# Designing a minibinder against a Rhodoblastus cyclic nucleotide-binding domain protein

The target is a protein from Rhodoblastus that contains a cyclic nucleotide-binding domain, and the sequence here may be only part of it. The site is mostly helical, with hydrophobic side chains set among charged ones.

Target sequence: MSLESDVKALARLPIFSAFEPEALKLIAFAAEPVKFGAGDVLFRNGEVSDAGFLILSGSIMLDLGHGTMDNGKIVGPGALIGELALLAPTVHPSTAIARENATTLKLPRSLIRRVLEEFPESARRAREALRQEIEKFGDELDKARRAL

Starting minibinder, 93 residues: MSKKKKELDVEDIFKMLLKQMADRRERRRLRRIKPRPKSFKELAEAIEEEAEAEEEEDDEDDEDGEGSPDVRRLEVYARLYTIISKRPKKLRR

Computed backbone of the complex, before any changes:
Amino acid sequence: MSLESDVKALARLPIFSAFEPEALKLIAFAAEPVKFGAGDVLFRNGEVSDAGFLILSGSIMLDLGHGTMDNGKIVGPGALIGELALLAPTVHPSTAIARENATTLKLPRSLIRRVLEEFPESARRAREALRQEIEKFGDELDKARRAL
Amino acid sequence: MSKKKKELDVEDIFKMLLKQMADRRERRRLRRIKPRPKSFKELAEAIEEEAEAEEEEDDEDDEDGEGSPDVRRLEVYARLYTIISKRPKKLRR
Repeated sequence: MSLESDVKALARLPIFSAFEPEALKLIAFAAEPVKFGAGDVLFRNGEVSDAGFLILSGSIMLDLGHGTMDNGKIVGPGALIGELALLAPTVHPSTAIARENATTLKLPRSLIRRVLEEFPESARRAREALRQEIEKFGDELDKARRAL
Repeated sequence: MSKKKKELDVEDIFKMLLKQMADRRERRRLRRIKPRPKSFKELAEAIEEEAEAEEEEDDEDDEDGEGSPDVRRLEVYARLYTIISKRPKKLRR
């Protein structure tokens, strides 16, 4: 996997769509590649999260712990697990288990914070983008509430 | 009013946000928001207005703080979004 391909994978993610190209290059350069074997647990439901994982190859099952055999969501290359953990301490809402051998790019929150400090325009753009997502989410909930 | 008729009360979500903020300075700034916002749009606007006031006040703790105002506001919004996505929903996604 090349740095250029990692930058392209990051750039496709909504959270990074507002980031300047040089910020994405720094993230891709400093991120840690992590491999998981089939059955390996990336993280468990209820654990405090300090990183997200961008899937580069393979597939990961997200198990909410409800006990149904078909209830898990499967995500593959290009998906980012734990997106909000990049910006704030969060609790994992699911257990993430590799279904097959998987390669990921681990993105610690501390890395993202340092990059945003070095690229204040990227931080400003990301703040505005997330604010707009919250407003859109609220509007959608209000519409659903009124329709019922 | 029954307990279940206010599933997505913005005031309750704002209170949860205050409890979950780790940064004491940001928590203090959020507590200055009044009147309590009645929609997520109003909440977002109030957060931005407090950010603008922060830049003018030159708060003493800002000199030691990690994270620019934009980075700290990102954390606020990320926590808010996490709280919202964990609330029970009337409908499936």

The binder's fourth helix lies along the target's Leu87, Leu130, Ile134 and Phe137, while its first and third helices meet the stretch from Arg127 to Leu141. Every structure and every effect on binding below comes from prediction, so each is a plausible estimate and none is a measurement.

Each round mutates the best design so far and is compared with it. Mutated positions always belong to the binder.

## The fourth helix and its neighbors

Round 1 changes valine 71 to leucine and leucine 80 to valine. Computed binding stays about level. Leu71 keeps valine's contact with the target's Leu116 and adds Glu117, while the smaller Val80 still reaches Ile134. The binder shifts, however, and its Ser68 loses a backbone hydrogen bond to Glu117. Gains and losses may cancel, and the starting design is retained.

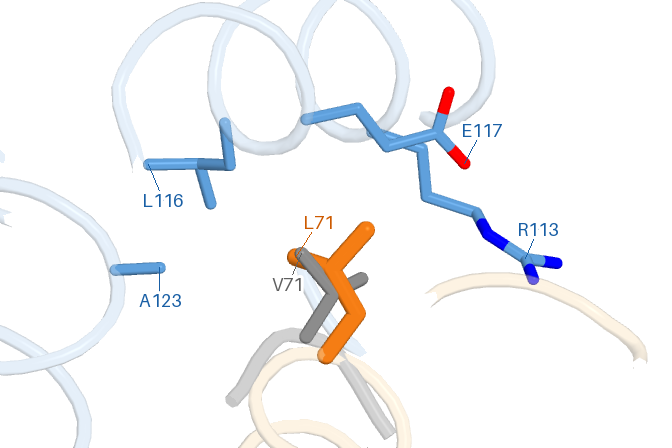
Valine 71 to leucine near the target's Arg113, Leu116, Glu117 and Ala123, with the old side chain gray, the new one orange and target residues blue. The close-ups each come from a single predicted structure, whose polar contacts are dashed; the text counts only contacts that most of the models share.

Round 2 combines lysine 41 to methionine, glycine 67 to asparagine, glutamate 75 to serine and lysine 89 to isoleucine. The variant is a poorer predicted binder and is dropped. It cannot be placed reliably on the target, so its contacts are unknown. Serine cannot replace Glu75's salt bridge to the target's Arg113, one possible cause among several.

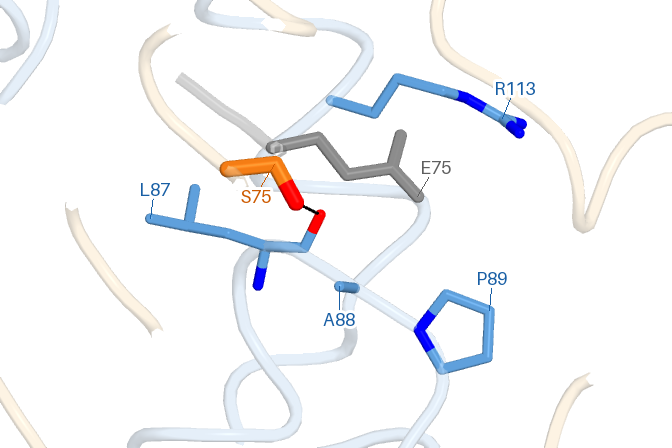
Glutamate 75 to serine, with the target's Leu87, Ala88, Pro89 and Arg113.

In round 3 the only mutation is glutamate 75 to valine. Computed binding goes down sharply, and no dependable binding mode emerges. This time the loss belongs to one position. Glu75 rests against the target's Ala88 and pairs with Arg113, and short, uncharged valine presumably fails to supply that anchor. The glutamate stays.

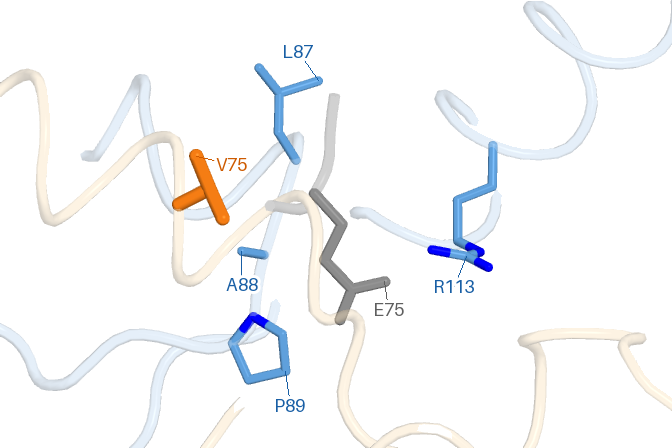
Glutamate 75 to valine, overlaid on the earlier design's pose beside the target's Leu87, Ala88, Pro89 and Arg113.

Round 4 takes phenylalanine 40 to tryptophan, glutamate 48 to isoleucine, alanine 51 to valine and glutamate 75 to tyrosine. The set is computed to be unfavorable and is discarded. Its placement is uncertain, but it removes the acids that pair with the target's Arg127 and Arg113. Those losses could mask whatever tryptophan does near Gly138.

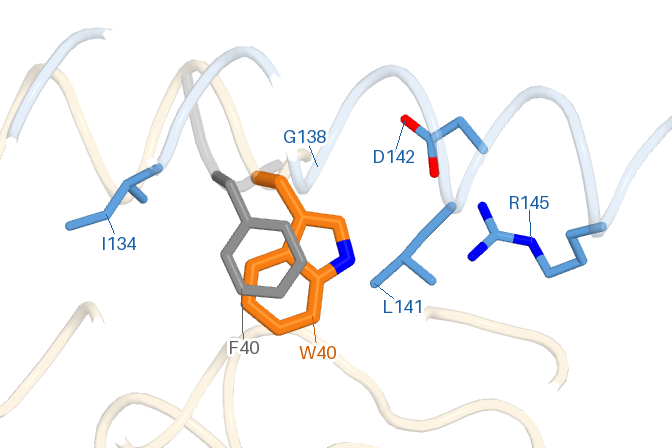
Phenylalanine 40 to tryptophan, superimposed on the earlier design's pose with the target's Ile134, Gly138, Leu141, Asp142 and Arg145.

Round 5 brings leucine 8 to methionine, alanine 44 to glycine, aspartate 70 to glutamate and isoleucine 84 to phenylalanine. Computed binding goes down, so none is kept. No trustworthy complex is available to explain why. Glycine gives up Ala44's contact surface against the target's Arg131 and Glu135, and the longer glutamate may fit less well where Asp70 pairs with Arg127.

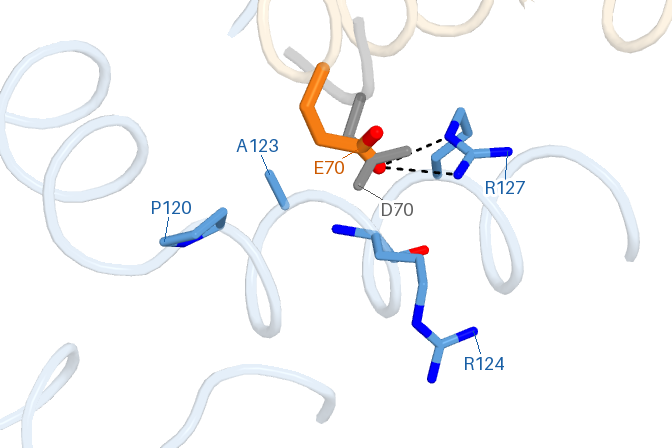
Aspartate 70 to glutamate among the target's Pro120, Ala123, Arg124 and Arg127.

Round 6 tests glutamate 48 to arginine, aspartate 70 to glutamate, arginine 79 to asparagine and tyrosine 81 to leucine. This is a much poorer predicted binder, and it is set aside. The docking is again unresolved. Arg48 would put positive charge beside the target's Arg127 and Arg131, and leucine may not span Leu84 and Ile134 as Tyr81 does.

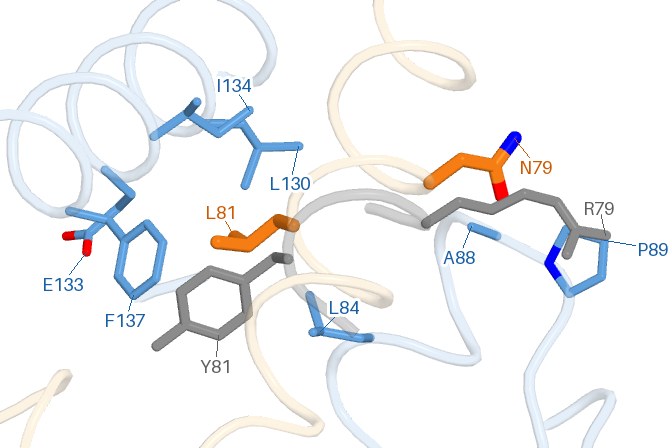
Tyrosine 81 to leucine and arginine 79 to asparagine, with the target's Leu84, Ala88, Pro89, Ile134 and Phe137.

## The surface around the target's Leu130 and Ile134

Round 7 changes alanine 44 to asparagine, aspartate 70 to tryptophan, tyrosine 77 to phenylalanine and isoleucine 84 to leucine. Together they are computed to be strongly unfavorable, and the starting design stands. With no reliable arrangement to inspect, blame cannot be assigned, though trading Asp70's salt bridge to the target's Arg127 for a bulky ring is a reasonable suspect.

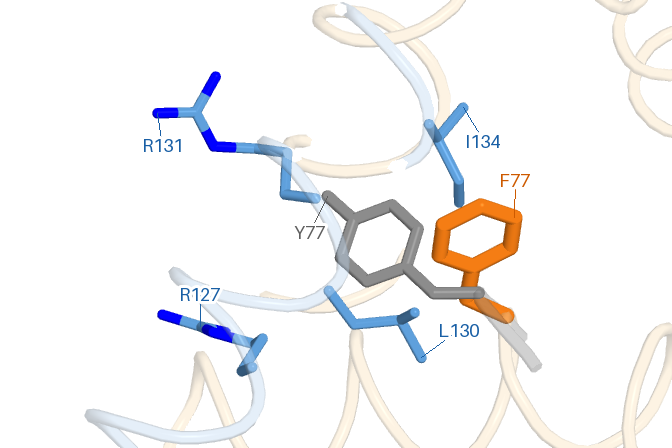
Tyrosine 77 to phenylalanine, laid onto the earlier design's pose beside the target's Arg127, Leu130, Arg131 and Ile134.

Round 8 makes tyrosine 77 to phenylalanine alone. Computed binding goes up, and this becomes the best design so far. Both rings lie against the target's Arg127, Leu130, Arg131 and Ile134. Leucine, isoleucine and the carbon stems of the arginines offer a largely nonpolar surface, where a hydroxyl is probably a burden. Nearby, the binder's Leu74 now reaches Leu87. Evidently a helpful mutation can hide in a losing combination such as round 7.

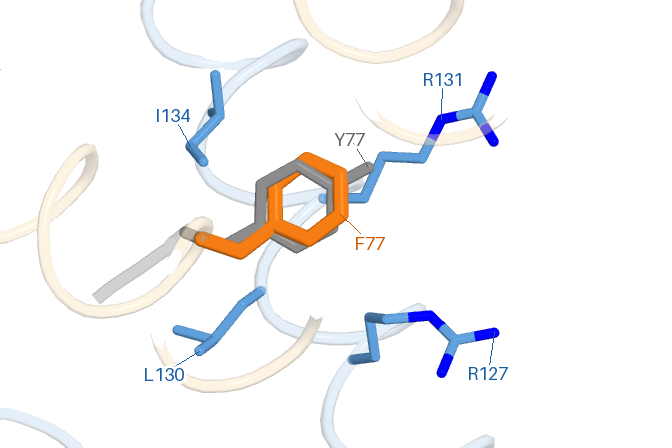
Tyrosine 77 to phenylalanine against the target's Arg127, Leu130, Arg131 and Ile134.

Round 9 turns lysine 41, alanine 78 and arginine 79 each to tyrosine, and isoleucine 84 to valine. Computed binding falls steeply, and the variant is rejected. Its position on the target is undetermined. Ala78 sits directly against the target's Leu87, so a tyrosine there may not fit, while valine shortens the side chain facing Ile134 and Phe137.

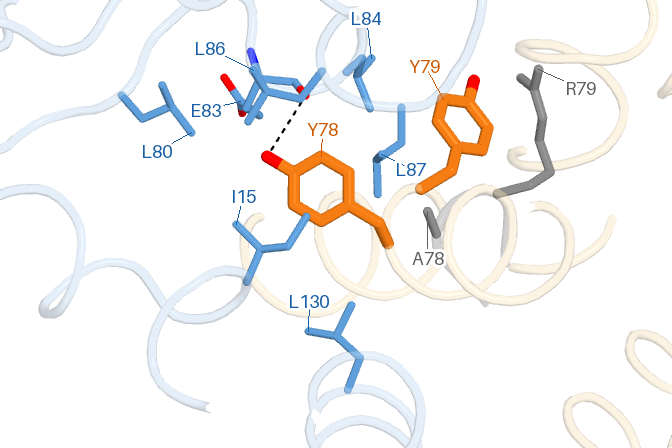
Alanine 78 to tyrosine and arginine 79 to tyrosine, with the target's Leu84, Leu86, Leu87 and Leu130.

## Along the target's C-terminal helix

Round 10 joins phenylalanine 40 to tryptophan, glutamate 45 to aspartate, glycine 67 to histidine and isoleucine 84 to methionine. The result is a better predicted binder, and all four carry forward. Unlike phenylalanine, tryptophan has a ring NH, and Trp40 hydrogen bonds to the target's Asp142 and the backbone of Gly138. Asp45 forms a salt bridge with Arg131, which Glu45 only brushed. Met84 keeps Ile134 and Phe137 and extends to Leu141, while His67 makes only glancing contact. The credit cannot be divided among them.

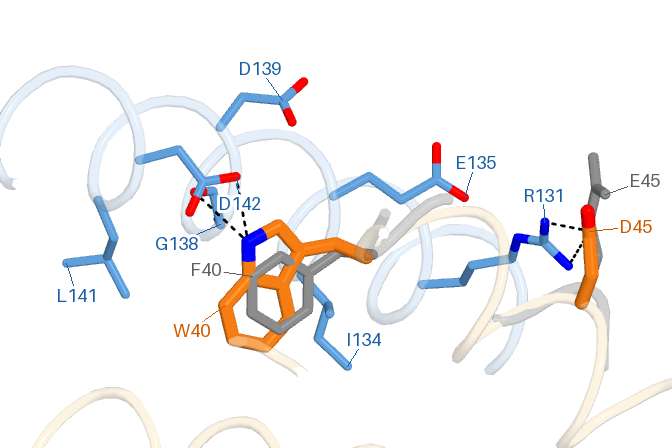
Phenylalanine 40 to tryptophan and glutamate 45 to aspartate, with the target's Arg131, Gly138, Leu141 and Asp142.

Round 11 introduces serine 68 to arginine, valine 71 to isoleucine, phenylalanine 77 to tryptophan and lysine 89 to arginine. These are computed to be highly unfavorable and are abandoned. No convincing complex results. Tryptophan may be too large for Phe77's place against the target's Leu130 and Ile134, or the changes beside Leu116 and Glu117 may be responsible.

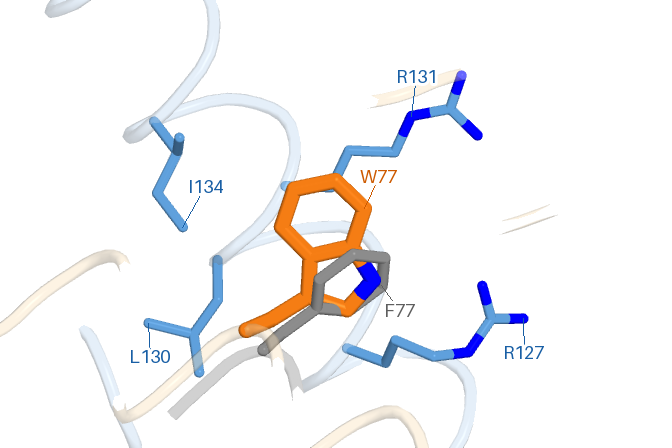
Phenylalanine 77 to tryptophan, with the target's Arg127, Leu130, Arg131 and Ile134.

Round 12 pairs aspartate 9 to leucine with serine 85 to glutamine. The pair is computed to be favorable and is adopted. Asp9 had no lasting contact, whereas Leu9 settles against the target's Leu141 and Arg145. Gln85 rests on Phe137, which the shorter serine only grazed. Both plausibly help by covering more nonpolar surface.

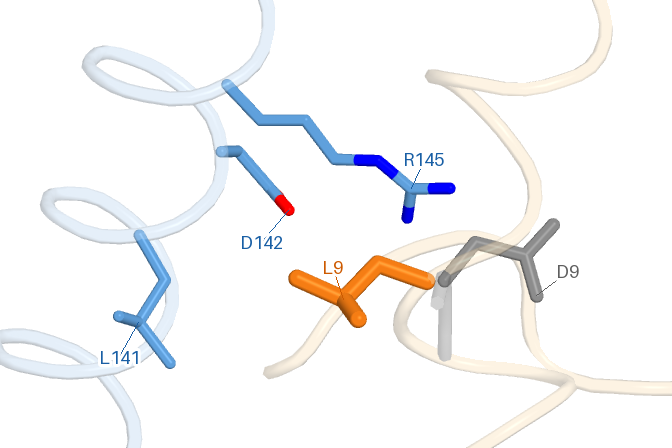
Aspartate 9 to leucine beside the target's Leu141, Asp142 and Arg145.

Round 13 changes lysine 6 to alanine and methionine 84 to serine. Computed binding goes down a long way, so both are reverted. Position 6 hardly meets the target either way, making position 84 the likelier cause. Serine keeps the target's Phe137 but loses Ile134 and Leu141. The binder's Leu9 also loses its contacts, and Trp40 its hydrogen bond to Gly138, suggesting that methionine supports the surrounding interface.

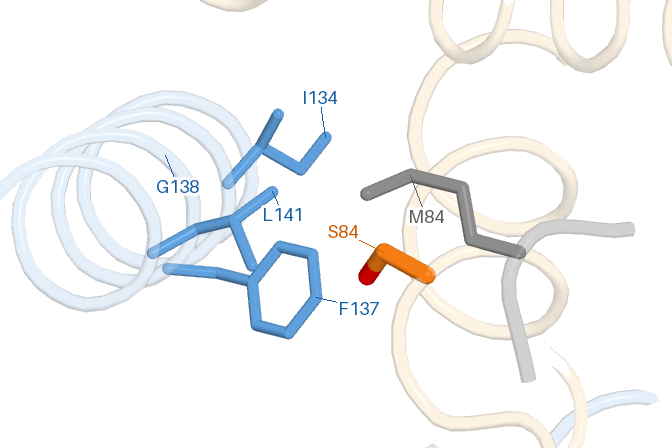
Methionine 84 to serine, with the target's Ile134, Phe137, Gly138 and Leu141.

Round 14 makes phenylalanine 77 to leucine, arginine 79 to tyrosine and arginine 92 to lysine. A poorer predicted binder results, and it is not kept. Leu77 holds the target's Leu130 and Ile134 but exchanges Arg127 for Arg131, and the binder's Asp70 loses its salt bridge to Arg127. Tyr79 leans on Ala88 and Pro89 without arginine's hydrogen bond to the Pro89 backbone. Position 92 stays clear of the target, so the lost polar contacts seem the likelier explanation.

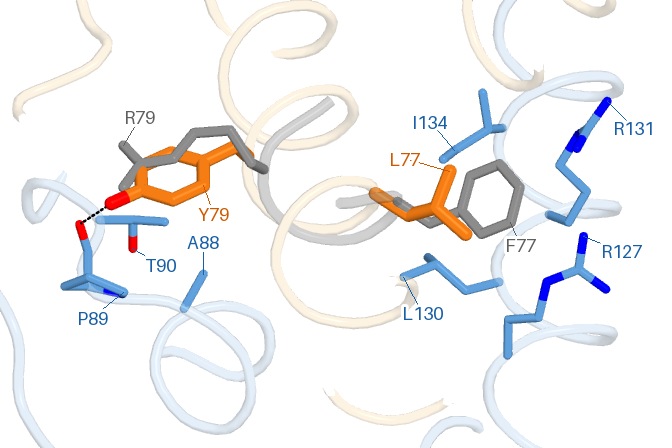
Phenylalanine 77 to leucine and arginine 79 to tyrosine, with the target's Ala88, Pro89, Arg127, Leu130 and Ile134.

## Around the target's Phe137 and Leu141

Round 15 combines alanine 44 to leucine, tyrosine 81 to methionine and proline 88 to lysine. Computed binding goes up, and all three are retained. Leu44 reaches beyond the target's Arg131 to Ile134 and Glu135. Lys88 lies across Phe137 and Leu141, where proline had no regular contact, and removing proline may also steady the helix. Met81 gives up Leu130 and a hydrogen bond to Glu133 but keeps tyrosine's other contacts, so it may be helpful or merely tolerated.

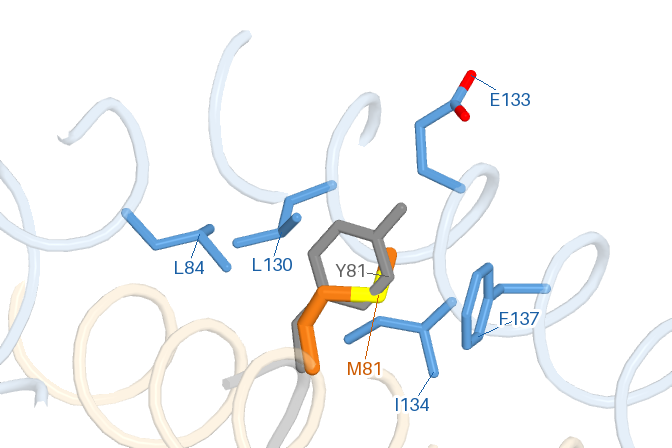
Tyrosine 81 to methionine among the target's Leu84, Leu130, Glu133, Ile134 and Phe137.

Round 16 changes lysine 5 to glutamate, arginine 73 to leucine, alanine 78 to glycine and lysine 88 to tyrosine. This is a better predicted binder, and the set is kept. Leu73 stays against the target's Arg127 without arginine's like charge, probably easing repulsion. Tyr88 covers Phe137 and Leu141 and adds Ala144. Position 5 loses its backbone hydrogen bond to Arg145, and Gly78 only skims Leu87, so the contacts show no clear benefit from those two.

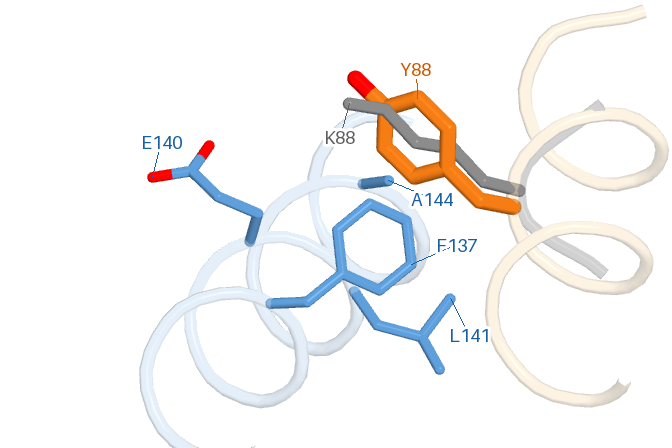
Lysine 88 to tyrosine, with the target's Phe137, Glu140, Leu141 and Ala144.

## The whole interface

The design from round 16 is the best overall. It is a far better predicted binder than the starting design, and its interface is modelled with confidence.

Final sequence: MSKKEKELLVEDIFKMLLKQMADRRERRRLRRIKPRPKSWKELLDAIEEEAEAEEEEDDEDDEDGEHSPDVRLLEVFGRLMTIMQKRYKKLRR

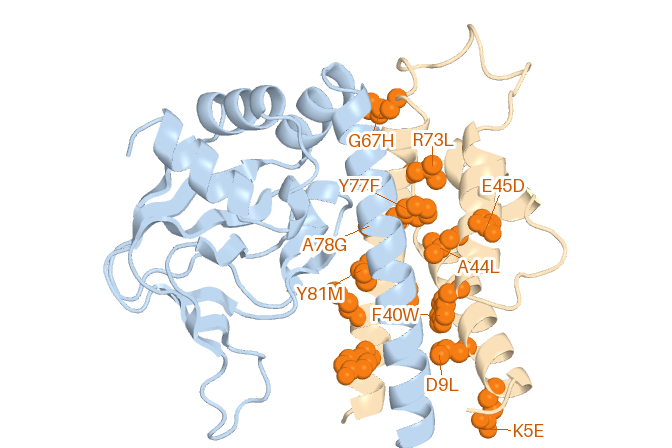
The whole final complex, with the target pale blue, the binder pale orange and side chains that differ from the start shown as orange spheres.

The predictions favor a hydrophobic strip along the binder's fourth helix. Leu74 and Phe77 cover the target's Leu130, and Met81, Met84 and Tyr88 continue across Ile134, Phe137 and Leu141. Leu9 and Leu44 add to this cover, while Trp40 supplies hydrogen bonds at Gly138 and Asp142.

Beside that strip, they favor acids facing the target's arginines: binder Glu75 with Arg113, Asp70 and Glu48 with Arg127, and Asp45 and Glu48 with Arg131. Arg79 contributes a hydrogen bond to the backbone of the target's Pro89.

The firmest lessons come from single mutations: keep glutamate at 75, and prefer phenylalanine to tyrosine at 77. More tentatively, the predictions argue against positive charge at 48 or 73, replacing Asp70, a bulky residue at 78, a larger or smaller side chain than phenylalanine at 77, and a short polar one at 84.